Mutating a minibinder against a clostridial glutamine amidotransferase

A tyrosine on one of the target's helices stands out in this site, because side chains from two different helices of the starting binder converge on it. Around it lie more tyrosines, methionines and several charged residues. The target is a predicted glutamine amidotransferase from Clostridia, possibly a single domain of it, and the binder is a helical protein of 65 residues. All structures and binding effects here are computed, not measured.

Target sequence: MKIEVLYPELSNLYGDYYNAKYLAMCIPDSQTVFTSNNDKPAFLSEKVDIICMGSMSERNQEFAIKHLMPYKDKIKELVENGTFFLATGNSFEIFGKHIEDDDKKIECLGAIDFYSKRQMNDRRNCFFLGDFQTENDEDIKIVGHKSQFSFSHGKATEKPFISVEGGFGINLDSKNEGIHYKNFFGTYILGPFIMLNPKFLKYLLRSMNLNDSLLYEEEINNAYADRLKRLQREGTEFLMGAE

Starting binder: MNEKEARAAVEKLIRAAREAPPTLENERRAYRELDRLADKMTPRAWVVIGSGYVLPEIFEIFSRR

Folding the sequences together gives this model.
């Protein structure tokens, strides 16, 4: 079982690395490979079971695009063949068609049919509560928070990953959050996403044909229950100031 | 760091974050400091202390000010 973490020092603005770190802790005998800006990605030369990336500054996001662009055809092949991706924060935007920044278009990897728009003078923050319905009709309550300068649009954003109950979606007009295309999972939800949401992590492990026992599962479930209870309190304000 | 030491270090970090001016730079500094502490924590200490409570707390501190 091999986990590739892209740009661990550049893509950890909000603790996103702990998605991959906790995932590795839950998978006995897993191997974690780190790909920095000076490396060729491991997925070019060996089988990688899941690729992880987290939030970046806009400058580092553009660097990551430039570094990965030579491999865009391989990345699209991996997405289409069902390789697992977990891309949190603005990192999932890299896999779309382009990012709009005022009058500028930044070409992206083109693996998935969506695009993103930067609104750098309009940061949006929220607590988040939503629902992920699995292919087996299981409903998983998703908790977290979002802090972002950009939003995503297009065909892939119209198919729900997570339905919004509280907070804002993948854009301010949508009731859907994230991108779920085959085994690509992208979301603006921070936290880190899988540690805040043990039921989603168990779903992910089962989808990878792995044992779904979690390290310190009782403690993780207690934290999730506490946060869910906090977000479900009557009168909870999900949206925060945009200035 | 064991769980007791981790709890003390995190409490100090949270106190410093509450006292800091509510800027993007200070918010990102708080996340970097937590990251530095996490590298020193045992797996249990991180799962018990860091995952469920600290990151949402940092977010709340800087998002409501």
């Amino acid at each position: 079982m091999k986990i590739e973490v892209l740009y661990p020092e550049l893509s950890n603005l909000y603790g996103d690395y702990y998605n991959a770190k906790y995932l590795a802790m839950c998978i006995p005998d897993s191997q974690t490979v780190f790909t920095s800006n000076n490396d060729k990605p491991a997925f070019l030369s060996e089988k990688v079971d899941i690729i992880c990336m987290g939030s970046m500054s806009e400058r580092n996001q553009e660097f990551a695009i430039k570094h990965l662009m030579p491999y865009k055809d391989k990345i699209k092949e991996l997405v289409e063949n069902g390789t697992f991706f977990l891309a949190t924060g603005n990192s999932f935007e890299i896999f779309g068609k382009h990012i709009e920044d005022d009058d500028k278009k930044i070409e992206c990897l083109g693996a998935i049919d969506f695009y993103s728009k930067r609104q750098m003078n309009d940061r949006r923050n929220c607590f988040f509560l939503g629902d992920f319905q699995t292919e087996n009709d299981e409903d998983i309550k998703i908790v977290g928070h979002k802090s972002q300068f950009s939003f995503s649009h297009g065909k892939a954003t119209e198919k729900p990953f997570i339905s919004v109950e509280g907070g804002f979606g993948i854009n301010l007009d949508s009731k859907n959050e994230g991108i779920h295309y085959k085994n690509f999972f992208g979301t603006y939800i921070l936290g880190p996403f899988i540690m805040l949401n043990p039921k989603f992590l168990k779903y992910l492990l089962r989808s990878m044909n792995l044992n779904d026992s979690l390290l310190y599962e009782e403690e993780i479930n207690n934290a999730y229950a506490d946060r869910l209870k906090r977000l479900q309190r009557e009168g909870t304000e999900f949206l925060m100031g945009a200035e | 760091m064991n769980e007791k030491e981790a709890r003390a270090a995190v409490e100090k970090l949270i106190r410093a974050a509450r006292e800091a001016p509510p800027t993007l730079e200070n918010e990102r500094r708080a996340y970097r400091e937590l990251d530095r502490l996490a590298d020193k924590m045992t797996p249990r200490a991180w799962v018990v202390i860091g995952s469920g409570y600290v990151l949402p707390e940092i977010f709340e501190i800087f998002s409501r000010r």

Each design adds several mutations to the best design so far and is compared with it. Mutations always refer to the binder.

1. In predicted binding, E27R/R28K/G52V/Y53K is a large step backward from the starting design. Binder Glu27 forms a salt bridge with target Arg123, whereas Arg27 puts a like charge beside it, a probable penalty despite a new bridge to target Glu243. Lys28 only grazes target Leu13, and Lys53 gives up the tyrosine's hydrogen bond to target Asp226. Val52 adds nonpolar contacts, but the set is dropped.

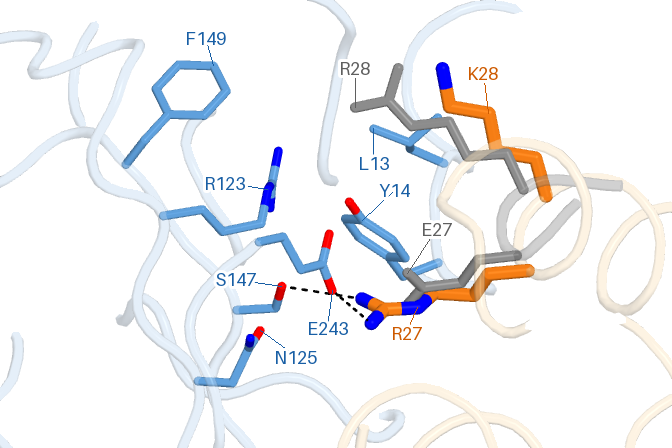
Mutations E27R and R28K near target Leu13, Arg123 and Glu243, with old side chains in gray, new ones in orange and target residues in blue. In every panel, a dashed line is a polar contact in that particular model; a bond that most other predictions lack is treated as absent in the text.

2. The G52D/L55V/F59T/E60L variant is predicted to bind much worse. Binder Phe59 spreads across target Asn125, Phe127, His145 and Met240, but the small Thr59 reaches only His145. Val55 withdraws from target Gly191 and Pro192, and Leu60 cannot keep the glutamate's salt bridge to target Arg230. A backbone hydrogen bond from Asp52 to target Arg227 seems poor compensation for the thinner packing of helix 4. The starting design stays.

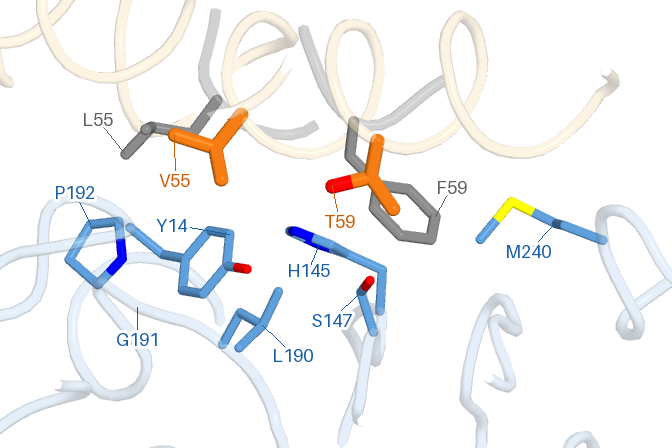
F59T and L55V near target His145, Gly191, Pro192 and Met240.

3. Consider L24I/R44A, which tends to worsen predicted binding. In binder helix 2, Ile24 rests against target Phe149, which the leucine only brushes. In helix 3, Ala44 still touches target Tyr216 but lacks the arginine's salt bridge to target Glu219. That missing charge pair is a plausible cost, and neither mutation is kept.

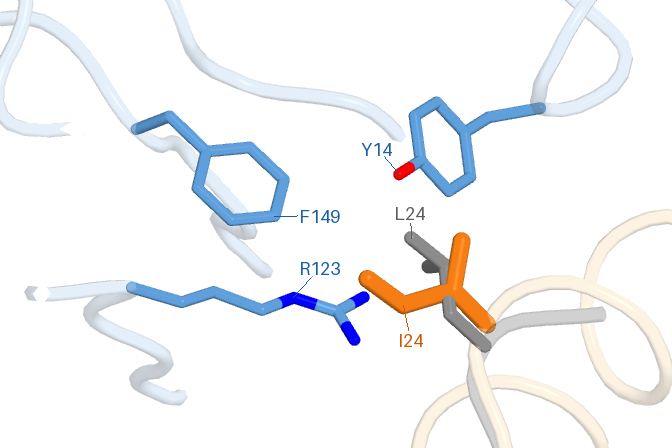
L24I beside target Tyr14, Arg123 and Phe149.

4. The computed affinity of L34I/D39Q/R44L/R64V, set against the starting design, comes out behind. Binder Leu44 lies against target Tyr216 and Glu219 but offers the glutamate no countercharge, which again suggests that packing cannot replace this salt bridge. Ile34 and Gln39 make little or no contact, while Val64 settles on target Met240. The starting design remains the reference.

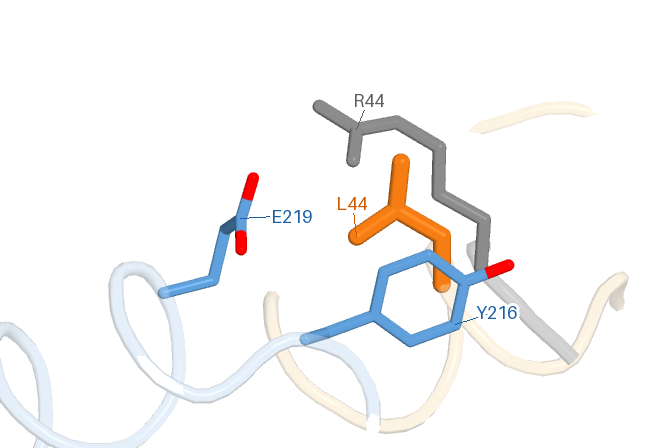
R44L beside target Tyr216 and Glu219.

5. Upon P56E/F59H, the complex is predicted to form more readily. Both positions lie in binder helix 4. Glu56 keeps the proline's contacts with target His145 and Arg227 and adds a salt bridge to that arginine. His59 retains a flat ring for packing and, unlike phenylalanine, hydrogen bonds to target Asn125 and His145. Binder Ser51 and Tyr53 also gain hydrogen bonds to target Arg227. Polar partners appear to suit this patch, although the credit cannot be divided between the mutations. This becomes the best design so far.

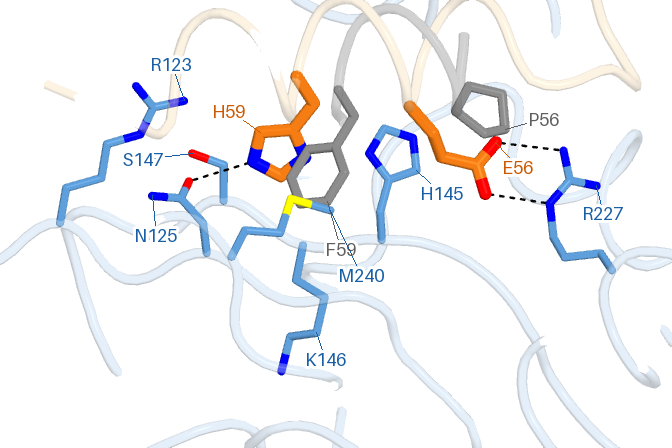
F59H and P56E with target Asn125, His145 and Arg227.

6. With Y31F/A38L/W46F/H59F, predicted engagement with the target remains about steady. Binder Phe31 and Leu38 preserve contacts with target Tyr14 and Tyr18, respectively. Phe46 touches target Lys21, Tyr22 and Met25 in addition to the tryptophan's partners, Tyr18 and Met195. Phe59 loses the histidine's hydrogen bonds and shifts toward target Tyr14 and Leu190. Gains and losses may cancel, or each may be small. None of these mutations is carried forward.

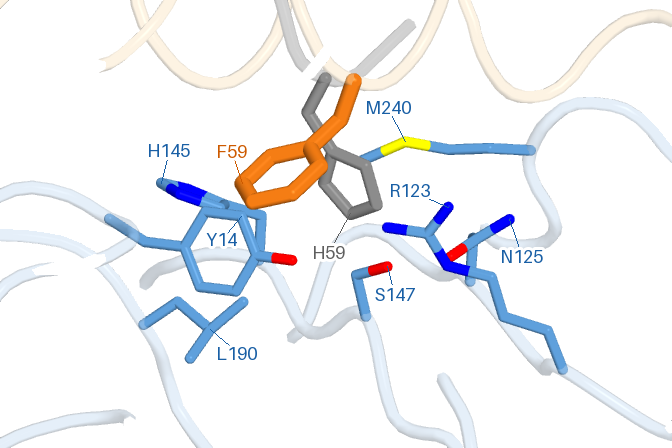
H59F among target Tyr14, Asn125, His145 and Leu190.

7. In terms of predicted binding, L24M/V47K/V48R/G52R falls far below the best design so far. No reliable binding pose emerges, so the new contacts are unknown. Binder Val47 normally sits among target Tyr22, Met195, Tyr216 and Ile220, a nonpolar setting that probably suits lysine poorly. Arg52 could also bring bulk and positive charge close to target Arg227. The set is discarded.

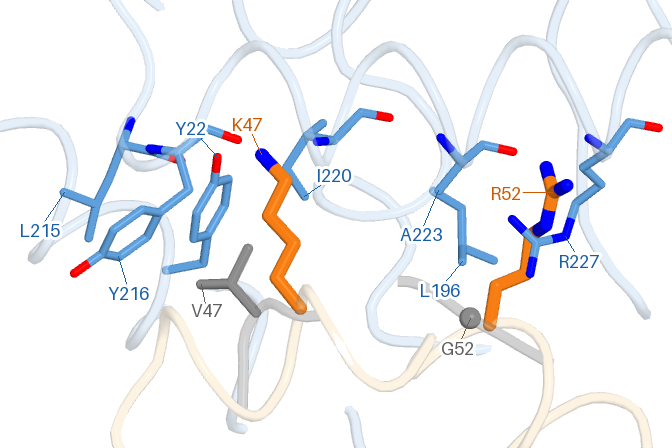
V47K and G52R, laid onto the earlier design's pose, near target Tyr22, Tyr216, Ile220 and Arg227.

8. The R28H/W46F/S63T/R65I variant is expected to bind better. Binder His28 keeps the arginine's contact with target Leu13 and adds packing and a hydrogen bond to target Tyr14. Phe46 again fits among target Tyr18, Lys21, Tyr22, Met25 and Met195, while binder Leu34 and Asp35 close in on Tyr18. Thr63 preserves the serine's packing, and Ile65 removes a positive charge near target Arg123. Any of these could contribute, and all four are carried forward into the new best design so far.

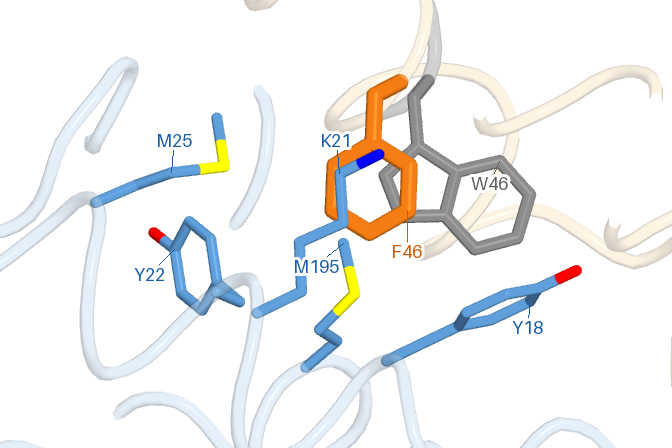
W46F among target Tyr18, Lys21, Tyr22, Met25 and Met195.

9. Consider Y31E/A38E/V47Y/S51Y, which sharply worsens predicted binding. The binder shifts on the target. Tyr47 and Tyr51 both lose the contact with target Ile220 that the smaller residues make, so their bulk may be what displaces it. Glu31 hardly reaches target Tyr14, where the aromatic ring packs well, and binder His28 loses its hydrogen bond there. Glu38 gains one to target Tyr18, but the design is set aside.

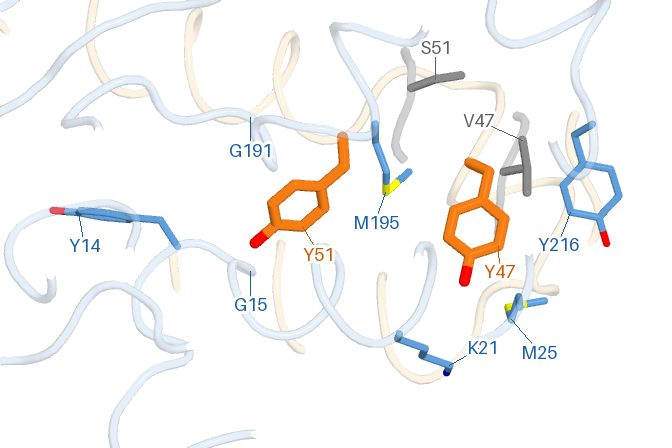
V47Y and S51Y near target Tyr14, Gly15, Met25, Met195 and Tyr216.

10. Set against the best design so far, the modelled affinity of Y31H/L55P/E60R/F62W comes out far behind. Binder Pro55 abandons the leucine's packing on target Tyr18 and Pro192, and may distort helix 4. Arg60 trades contacts with target Phe127 and Met240 for a salt bridge to target Glu243. His31 loses target Leu13, and Trp62 lacks the backbone hydrogen bond to target Arg123. Nothing is kept.

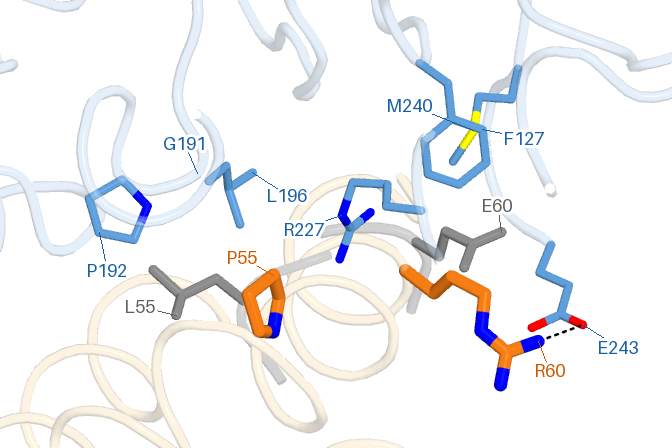
L55P and E60R near target Phe127, Pro192, Met240 and Glu243.

11. Upon R44H/V48I/G50R/F62L, the modelled complex forms less readily. Binder His44 hydrogen bonds to target Glu219, probably a weaker pairing than the arginine's salt bridge. Ile48 packs much as valine does, and Arg50 adds contacts with target Tyr18 and Met195. However, Leu62 has no stable partner, and binder His28 disengages from target Tyr14. The best design so far is unchanged.

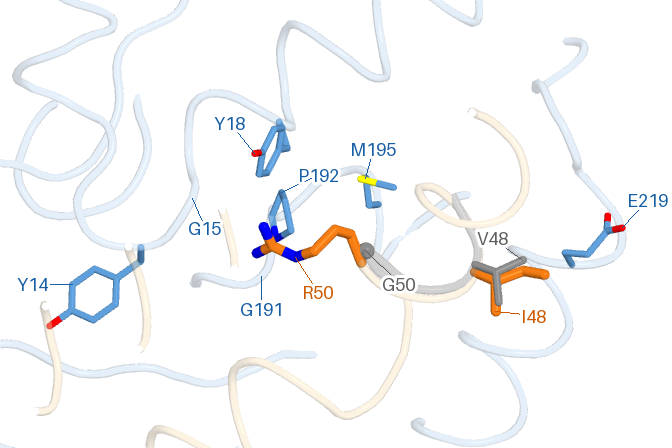
G50R and V48I near target Tyr18, Met195 and Glu219.

12. The E27N/T63V variant's predicted engagement with the target fades. Neutral Asn27 cannot sustain the binder's salt bridge to target Arg123. Val63 keeps the threonine's packing on target Asn125 and Met240 and adds a backbone hydrogen bond to Asn125, but nearby binder His59 loses its hydrogen bond to target His145. Either mutation could be responsible, and both are dropped.

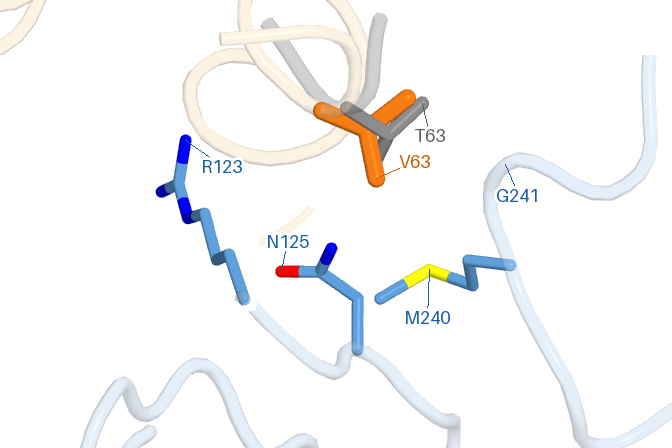
T63V beside target Asn125, Met240 and Gly241.

13. For predicted binding, P43L/E56D is a large step backward. Binder Asp56 still forms a salt bridge with target Arg227 but, one carbon shorter than glutamate, no longer packs against target Phe127, His145 or the arginine itself. Reach may therefore matter along with charge. Leu43 gains contact with target Met25, yet neighboring binder Phe46 loses target Tyr22, so the proline replacement may share the blame. Neither is retained.

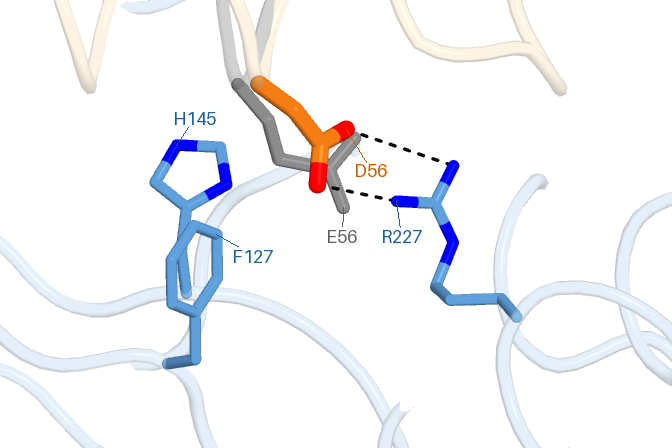
E56D with target Phe127, His145 and Arg227.

14. The H28F/V47T/E60Y/F62I variant binds far worse, according to the prediction. Binder Phe28 preserves the histidine's packing but cannot hydrogen bond to target Tyr14. Thr47 brings a hydroxyl into a nonpolar patch and loses target Ile220. Tyr60 loses target Phe127, Ile62 makes no lasting contact, and binder Tyr53 gives up hydrogen bonds to target Asp226 and Arg227. With losses this widespread no single cause stands out, and the set is dropped.

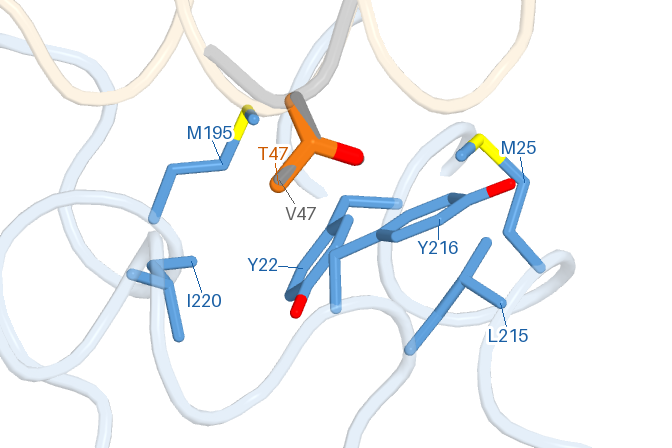
V47T among target Tyr22, Tyr216 and Ile220.

15. Consider E27F/T63L, which greatly weakens predicted binding. Binder Phe27 leans on target Tyr14 and leaves target Arg123 without its salt bridge. Elsewhere in helix 2, Leu24 loses target Phe149 and Asp35 loosens from target Tyr18. Leu63 keeps the threonine's packing partners, which points tentatively to position 27 as the larger cost. These mutations are not kept.

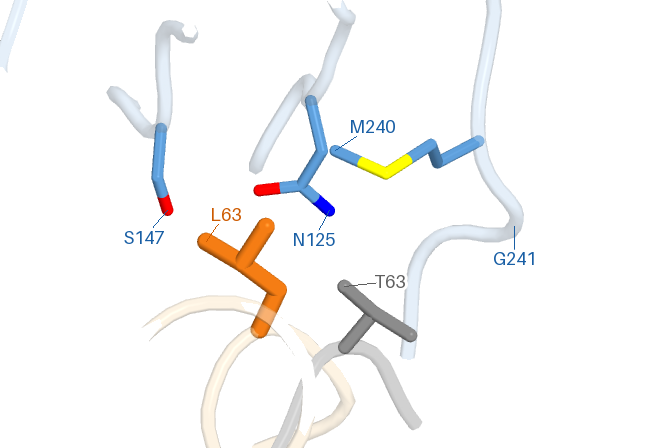
T63L beside target Asn125, Ser147 and Met240.

The best design overall is design 8, which carries R28H/W46F/P56E/F59H/S63T/R65I. It is predicted to bind far better than the starting design, and its interface is modelled with confidence.

Final binder: MNEKEARAAVEKLIRAAREAPPTLENEHRAYRELDRLADKMTPRAFVVIGSGYVLEEIHEIFTRI

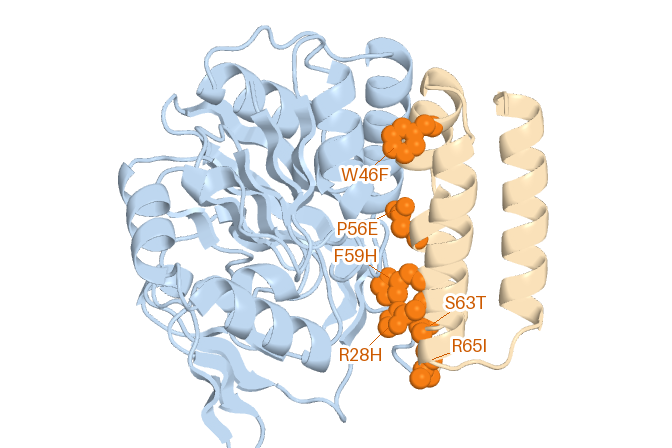
The whole final complex, with the target in pale blue, the binder in pale orange and side chains that differ from the start as orange spheres.

The predictions favor a binder that pairs with the target's charges: Glu27 with target Arg123, Arg44 with target Glu219, and Glu56 with target Arg227. They also favor rings that can both pack and hydrogen bond, with His28 at target Tyr14, Tyr53 at target Asp226, Arg227 and Arg230, and His59 at target Asn125 and His145. Around target Tyr18 and Tyr22, they favor aromatic Phe46, compact nonpolar Val47 and Leu55, with Asp35 supplying hydrogen bonds and an aromatic ring at binder position 31 covering target Tyr14.

Because the mutations come in groups, each preference is an inference. The predictions argue against removing those salt bridges, shortening Glu56, putting a polar or bulky residue at binder position 47, or replacing Gly52, Leu55, Glu60 or Phe62. They also disfavor gaining a new contact at the expense of established ones.